The binder covered a patch of the BolA-like protein from Paramecium where a helix lies beside a strand. The helix offers a mix of hydrophobic, polar and charged side chains, while the strand offers backbone groups that can form hydrogen bonds. A 94-residue minibinder met this surface with its first two helices and the adjoining loops. All structures and binding effects here were predicted by computation, and none was measured in a laboratory.

Target sequence: MNQIKYSFCKVRNLLLQKLTQDFTPEHLSIINESNLHSVPKGSETHFKITIVSNEFENKSHILRHRSIYQSIDNLKNDYKIHAIQITAKTSNEWQKSTEVNPTPSCRGGSKVKSS

Starting binder: QSVSESLEAFIELFERQKSDDQKAAVVEDFMDLAAEHPEEFLGESEEAKKFFKKLKKIYKKIKKAKGAKKKLKKYLKKLKKLFKKILKQAKKDQ

Co-folded model of the target and the binder:
């Protein structure tokens, strides 16, 4: 019934599970960007990851990225992921970006406020 | 004093990658971080500044070499030699 969806997103879902286990993120977005590259349809080789976790408190950005690479190291090798683009923020950094930078959609505001 | 903690983390991460494409992606990630957060890479030493100049030159060649396996491997090898020299110099300065 939803087998095509699971087959298409297998690696993405494994990344989601692993990063959720290791970082307990407040926000986690994983987008398969393989279609922006000259690769076969359905490939899972390029990902954009946005992860918000207090595990990143008091860590420089390169150390945050290293911990993310270490977490997914086996998946990268087993599934031959070529590249990941990482945005790694603390909860405070994430809150400041959504409160100060109003978007065309009121996502940050409407999620927090009951208005 | 001559090699920052951030630079050592980058070198370790680079060396752990299994493929040349993954190594090139890590170099790109580091170059983006260094541009976005230069304060994290403000090693104040002249050695760090020289390292960044050499790294930037090699990175430009790595970008151009994507899709050319032999050239990519050649420039990643040159980068690995640069890392060894910088780490050796840092240990001597301690």
């Amino acid at each position: 019934m939803n087998q095509i969806k699971y087959s298409f997103c297998k690696v993405r879902n494994l990344l989601l599970q692993k990063l959720t286990q290791d970082f307990t993120p407040e926000h986690l977005s994983i987008i398969n960007e393989s279609n922006l590259h000259s690769v076969p349809k359905g490939s899972e080789t390029h990902f954009k990851i946005t992860i918000v976790s207090n595990e990143f408190e008091n860590k420089s950005h390169i150390l945050r990225h290293r911990s993310i690479y270490q977490s997914i190291d086996n998946l990268k090798n087993d599934y031959k992921i070529h590249a990941i683009q990482i945005t790694a923020k603390t909860s405070n950094e994430w809150q400041k970006s959504t409160e100060v930078n109003p978007t065309p959609s009121c996502r940050g505001g409407s999620k927090v406020k009951s208005s | 004093q001559s090699v920052s903690e951030s630079l050592e983390a980058f070198i370790e991460l680079f060396e752990r990658q299994k493929s040349d494409d993954q190594k090139a992606a890590v170099v790109e990630d580091f170059m983006d971080l260094a541009a976005e957060h230069p304060e994290e890479f403000l090693g104040e030493s002249e050695e760090a500044k020289k390292f960044f100049k050499k790294l930037k030159k090699i990175y430009k060649k790595i970008k151009k070499a994507k899709g050319a396996k032999k050239k990519l491997k050649k420039y990643l090898k040159k980068l690995k030699k640069l890392f060894k020299k910088i780490l050796k110099q840092a240990k001597k300065d301690q």

## Mutant 1: R16K

Judged against the starting design, R16K conferred no real change in predicted binding. Arg16, on the binder's first helix, had formed a salt bridge with target Asp73, whereas lysine only grazed Asp73 and nearby Gln70. That bridge apparently contributed little, and the starting design stayed.

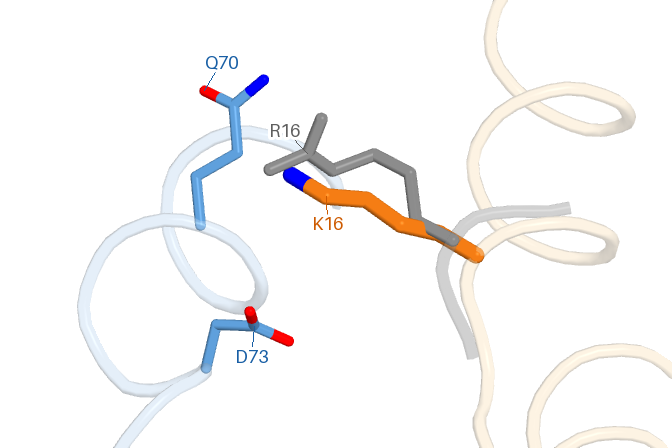
R16K beside target Gln70 and Asp73, with the old side chain in gray, the new one in orange and target residues in blue. Only one of the repeated predictions is pictured each time, with dashes for its possible hydrogen bonds; the text follows the consensus of the predictions, so the two can differ.

## Mutant 2: S6F

S6F likely left complex formation unaffected, according to the prediction. Ser6, on the binder's first helix, had only brushed target Ser60 and Ile62. Phenylalanine rested against Ile62, and binder Glu5 gained a hydrogen bond to target Ser60, but the extra contact brought no clear benefit and the substitution was not kept.

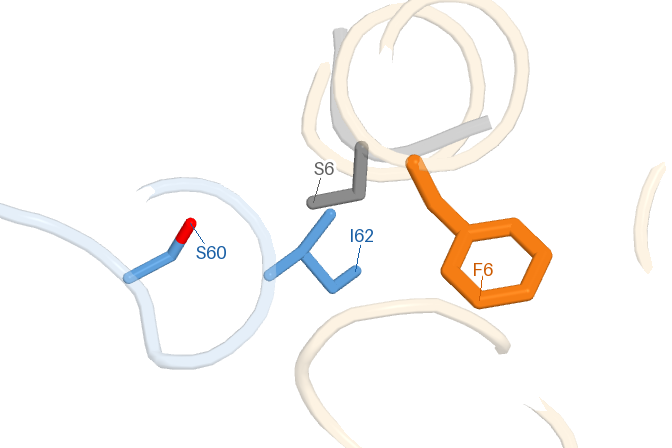
S6F with target Ser60 and Ile62.

## Mutant 3: D29Y

The D29Y mutant's predicted binding was far weaker than that of the starting design. Asp29, on the binder's second helix, had hydrogen-bonded to target His65 and Tyr69. With tyrosine, the binder could not be placed reliably, suggesting that a large ring did not suit this polar site.

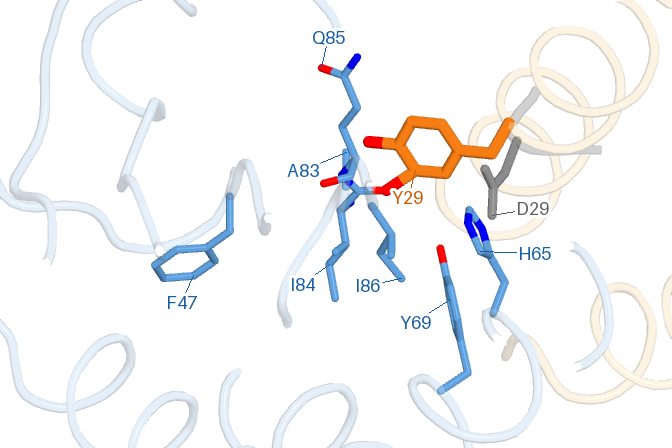
D29Y among target Phe47, His65, Tyr69 and Ala83 to Ile86.

## Mutant 4: D29E

D29E seemed to hurt modelled binding. Glutamate kept the charge and the hydrogen bond to target His65 but lost the bond to Tyr69, while binder Ala9 came off target Ile62. A single extra methylene may have carried the carboxylate past its best position.

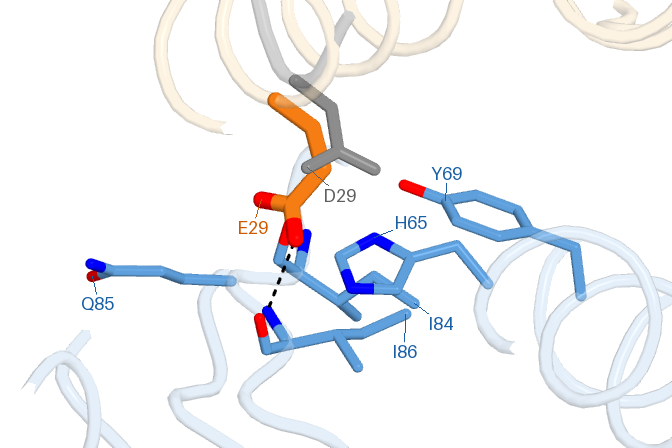
D29E with target His65, Tyr69 and Ile84 to Ile86.

## Mutant 5: A25T and V26Y

Compared with the starting design, A25T with V26Y diminished predicted binding. Both positions, on the binder's second helix, kept their partners: Thr25 lay against target Ala83, and Tyr26 against target Tyr69. The larger side chains may have fitted less comfortably, but the contacts did not explain the decline.

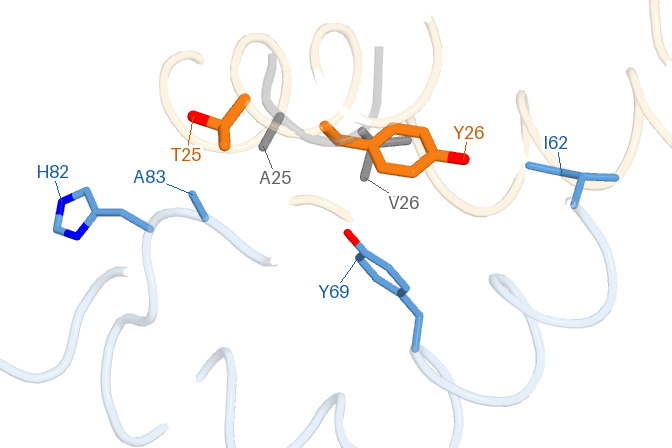
A25T and V26Y with target Ile62, Tyr69, His82 and Ala83.

## Mutant 6: V26R and F30Y

V26R with F30Y was predicted to strongly disfavor complex formation. Binder Arg26 hydrogen-bonded to target Tyr69, and binder Tyr30 leaned on target Ile62, which phenylalanine had scarcely reached. However, the arginine brought positive charge close to target Lys76, and binder Gln17 and Lys18 lost their contacts with target Lys76 and Asn77. Repulsion was a plausible cause, though neither substitution was tested alone.

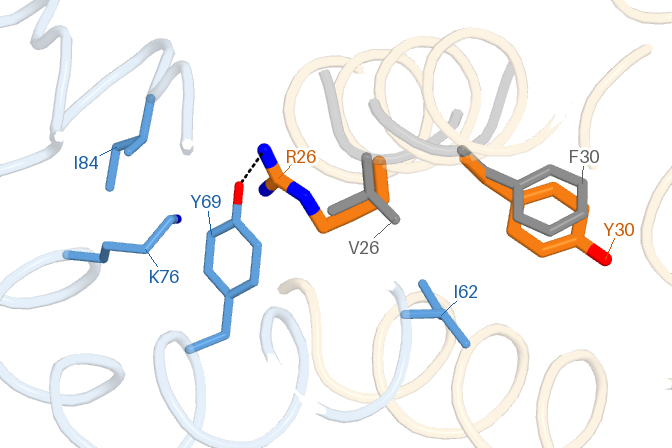
V26R and F30Y with target Ile62, Tyr69, Lys76 and Ile84.

## Mutant 7: L33E

For L33E, computed binding fell far below that of the starting design. Leu33, on the binder's second helix, had nestled among target His61, Ile62 and His65. Glutamate yielded no dependable arrangement of the complex, perhaps because a charge is costly to pull out of water into a site that suited leucine.

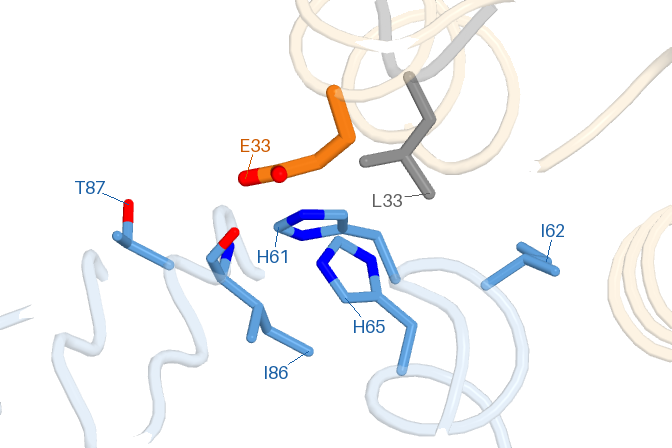
L33E with target His61, Ile62, His65, Ile86 and Thr87.

## Mutant 8: E40F

E40F appeared to hurt predicted binding badly. Glu40, in the loop after the binder's second helix, had lain against target Ser60 and His61, hydrogen-bonding to both the side chain and the backbone of His61. A phenyl ring cannot make those bonds, which may explain why the binder's position became uncertain.

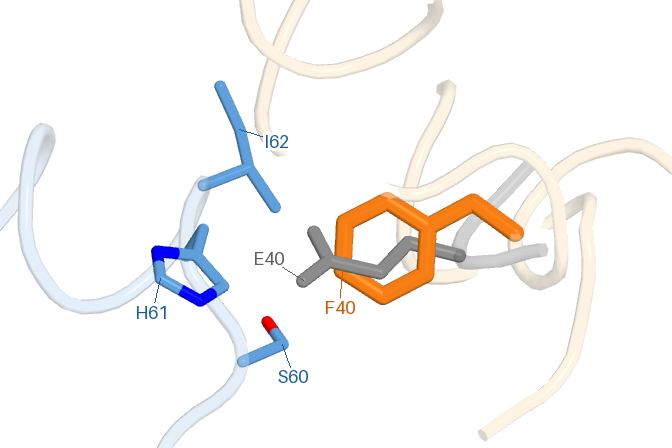
E40F with target Ser60, His61 and Ile62.

## Mutant 9: L33Y

Judged against the starting design, L33Y greatly diminished predicted binding. Of the leucine's target partners, tyrosine kept only His61, and the binder shifted. New hydrogen bonds reached target Gln85 and Ile86, but binder Asp29 lost its bond to target His65, and binder His37 left target His61. The ring was probably too bulky for the leucine's niche.

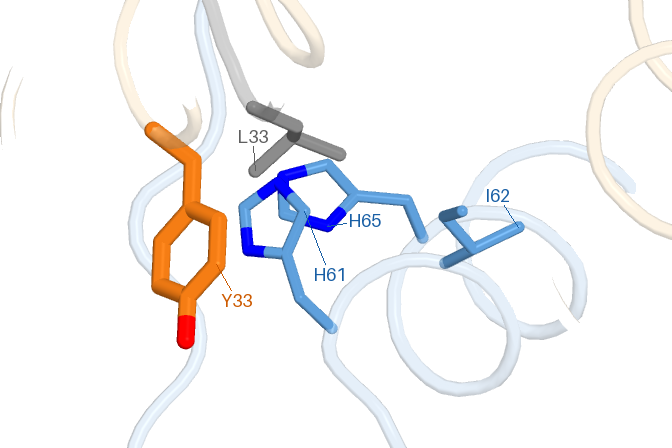
L33Y with target His61, Ile62 and His65.

## Mutant 10: L33S and E40Y

L33S with E40Y was expected to heavily disfavor complex formation, and no trustworthy placement emerged. The pair removed both the leucine's hydrophobic bulk and the carboxylate that had engaged target His61. Either loss could have mattered, and the starting design remained the best design so far.

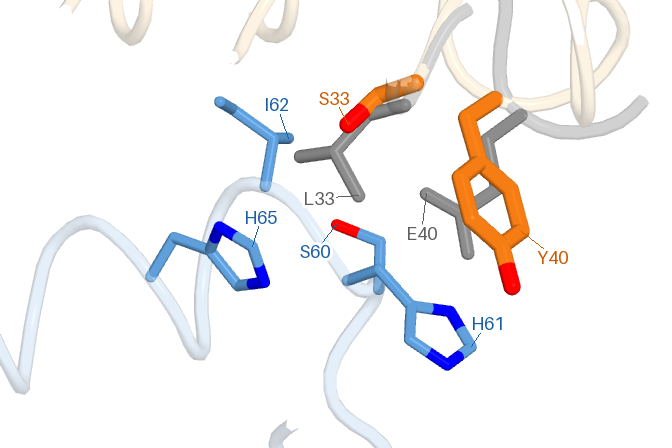
L33S and E40Y overlaid on the earlier design's pose, with target Ser60, His61, Ile62 and His65.

## Mutant 11: D29N

The D29N mutant's predicted binding was stronger than that of the starting design. Binder Asn29 kept the hydrogen bond to target Tyr69, rested against His65 instead of bonding to it, and added hydrogen bonds to the backbone of target Ile84 and Ile86. Asparagine is about the size of aspartate, but its amide can donate hydrogen bonds as well as accept them, which probably suited the strand.

Elsewhere, binder Gln22 and Glu40 gained hydrogen bonds, while binder Leu33 lost its packing against target Ile62. D29N was carried forward in the best design so far.

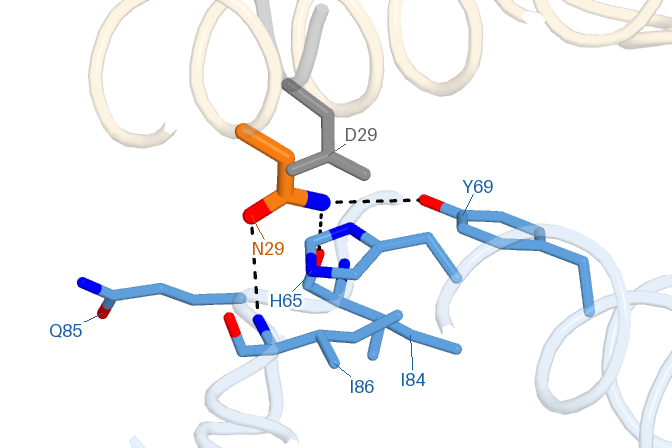
D29N with target His65, Tyr69 and Ile84 to Ile86.

## Mutant 12: L13K

L13K seemed to do severe harm to the modelled binding of the D29N design. Leu13, on the binder's first helix, had pressed against target Tyr69. Lysine left the complex without a reliable structure, plausibly because it put a charge where the aromatic ring had a hydrophobic partner.

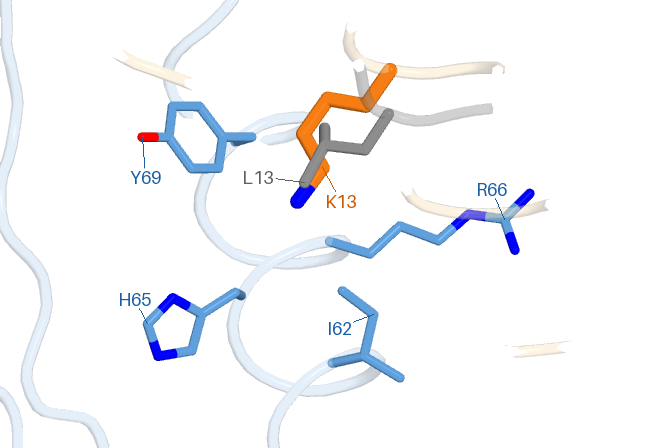
L13K with target Ile62, His65, Arg66 and Tyr69.

## Mutant 13: Q22Y and H37N

Against the best design so far, Q22Y with H37N conferred much poorer predicted binding. On the binder's second helix, Tyr22 spread over target Lys76 and Ile81 to Ile84. It kept the glutamine's hydrogen bond to the Ile81 backbone but lost those to Lys76 and the His82 backbone. Binder Lys18 and Ala25 also lost their packing.

In the binder's loop, Asn37 engaged target His61 much as histidine had. The contacts therefore pointed toward position 22, although the pair could not isolate it.

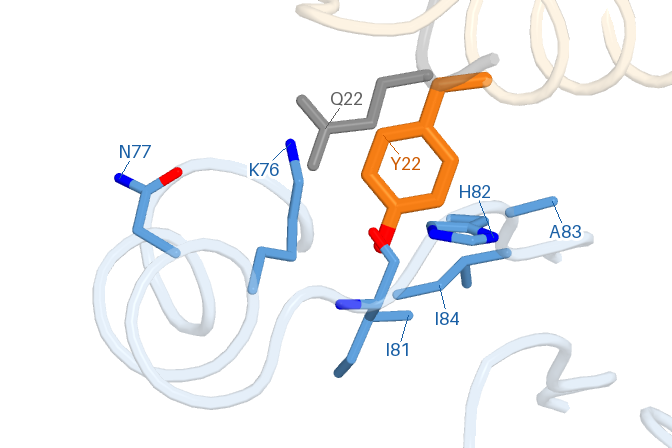
Q22Y with target Lys76, Asn77 and Ile81 to Ile84.

## Mutant 14: Q1F and N29W

Q1F with N29W was predicted to sharply disfavor complex formation, and the binder found no convincing position. Binder Gln1 had only skimmed target Ser60, whereas binder Asn29 had linked the target's helix and strand. Tryptophan's bulk was the likelier cause, given the earlier tyrosine result, but Q1F may have contributed.

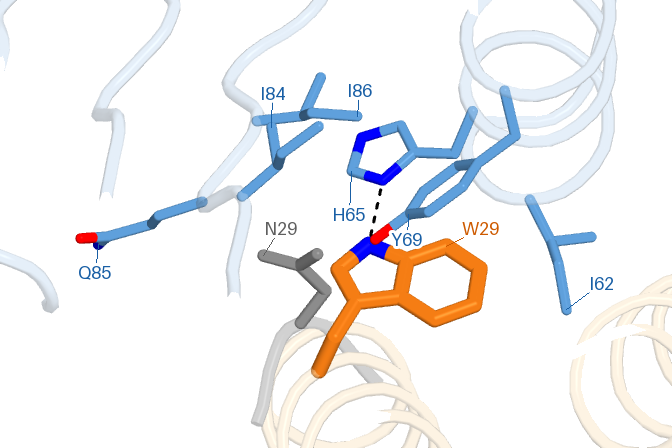
N29W with target Ile62, His65, Tyr69 and Ile84 to Ile86.

## Mutant 15: D21E

With D21E, computed binding was on par with that of the best design so far. Asp21, on the binder's second helix, had hardly reached target His82, while the longer glutamate hydrogen-bonded to target His46 and His82. Those bonds may have done little more than replace bonds to water, and the substitution was not kept.

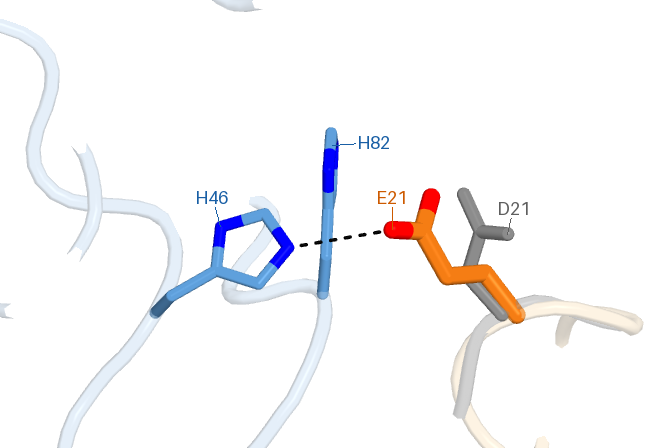
D21E with target His46 and His82.

## Mutant 16: F10A and A25S

F10A with A25S seemed to help predicted binding. Binder Ser25 stayed against target Ala83 and added a hydrogen bond to the backbone of target Ile84. On the binder's first helix, Ala10 still touched target Ile62 as phenylalanine had, and binder Leu33 regained its contact with that residue.

The small hydroxyl may have secured the strand, and removing the ring may have let the helices settle, but the two effects were not separated. Both substitutions joined D29N in the best design so far.

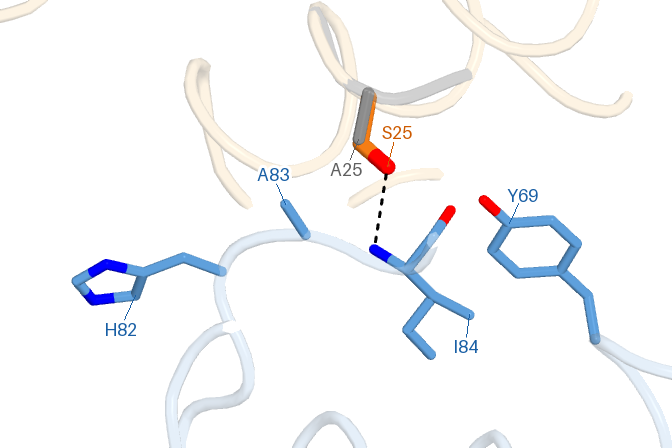
A25S with target Tyr69, His82, Ala83 and Ile84.

## Mutant 17: S25F and N29D

Judged against the best design so far, S25F with N29D greatly diminished predicted binding. Binder Phe25 still touched target Ala83, and binder Asp29 bonded to target His65, but the hydrogen bonds from these positions to target Tyr69 and the Ile84 and Ile86 backbone disappeared. Losing both side-chain donors facing the strand was a likely reason.

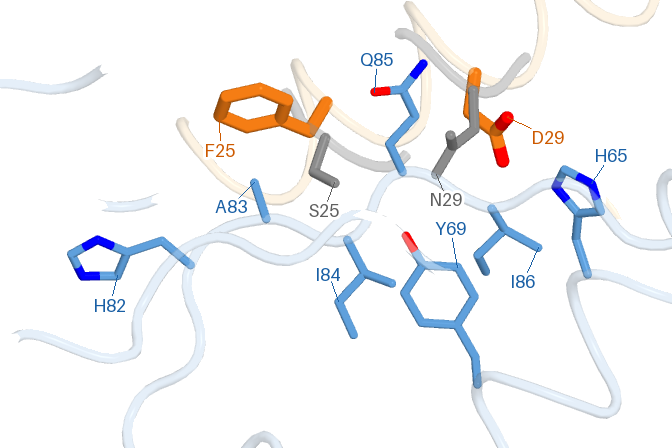
S25F and N29D with target His65, Tyr69 and His82 to Ile86.

## Mutant 18: A10Y and K18P

A10Y with K18P was expected to strongly disfavor complex formation. Binder Tyr10 kept contact with target Ile62 and hydrogen-bonded to target His65, but binder Leu33 lost its hold on Ile62. In the binder's loop, Pro18 retained little of the lysine's contact with target Asn77. Crowding by the ring, a loop constrained by proline, or both could have been responsible, and neither substitution was kept.

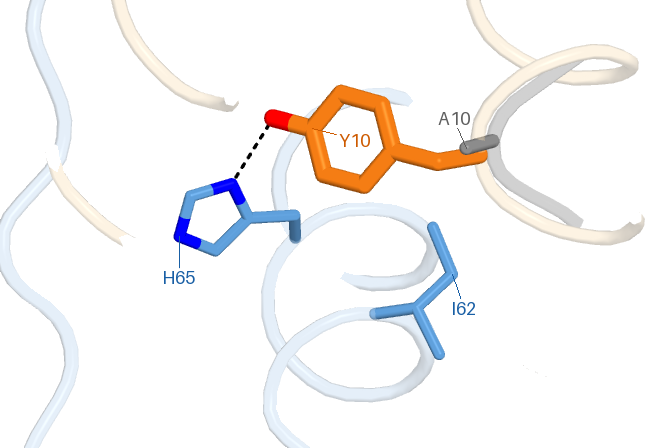
A10Y with target Ile62 and His65.

## What this target wants from a binder

The best design overall was mutant 16, carrying F10A, A25S and D29N. Its predicted binding was far better than that of the starting design, and its interface was modelled with confidence.

Final binder: QSVSESLEAAIELFERQKSDDQKASVVENFMDLAAEHPEEFLGESEEAKKFFKKLKKIYKKIKKAKGAKKKLKKYLKKLKKLFKKILKQAKKDQ

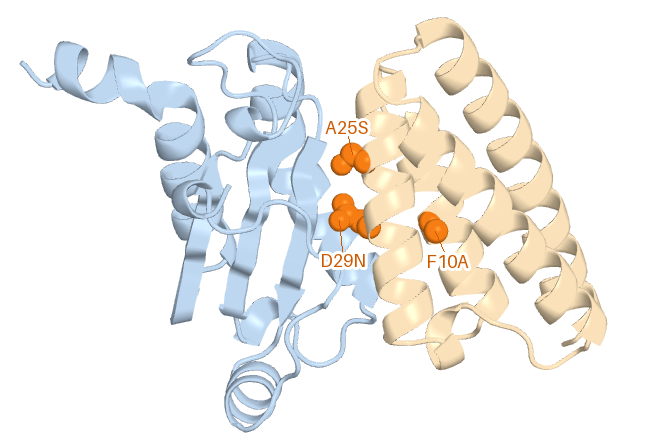
The final complex, with the target in pale blue, the binder in pale orange and side chains that differ from the start as orange spheres.

The predictions favored small polar side chains that could hydrogen-bond to the target's strand backbone. Binder Asn29 was the clearest case, reaching target Ile84 and Ile86 while holding Tyr69. Aspartate was less suitable there, and glutamate and tyrosine less suitable still. Binder Ser25 fitted the same pattern, though its benefit was seen only together with Ala10.

Along the target's helix, the predictions favored keeping aliphatic side chains of modest size: binder Leu33 against target His61, Ile62 and His65, and binder Leu13 and Val26 against target Tyr69. They also favored polar anchors at either end of the patch, with binder Glu40 at target His61 and binder Gln22 at target Lys76 and Ile81.

Extra contacts from binder positions 6 and 21 made little predicted difference. The changes to avoid were charge at binder positions 13 and 33, aromatic rings at 29, 33 and 40, and probably positive charge beside target Lys76. Aromatic substitutions at binder positions 10, 22, 25 and 26 were also disfavored, although each was tried only as part of a pair.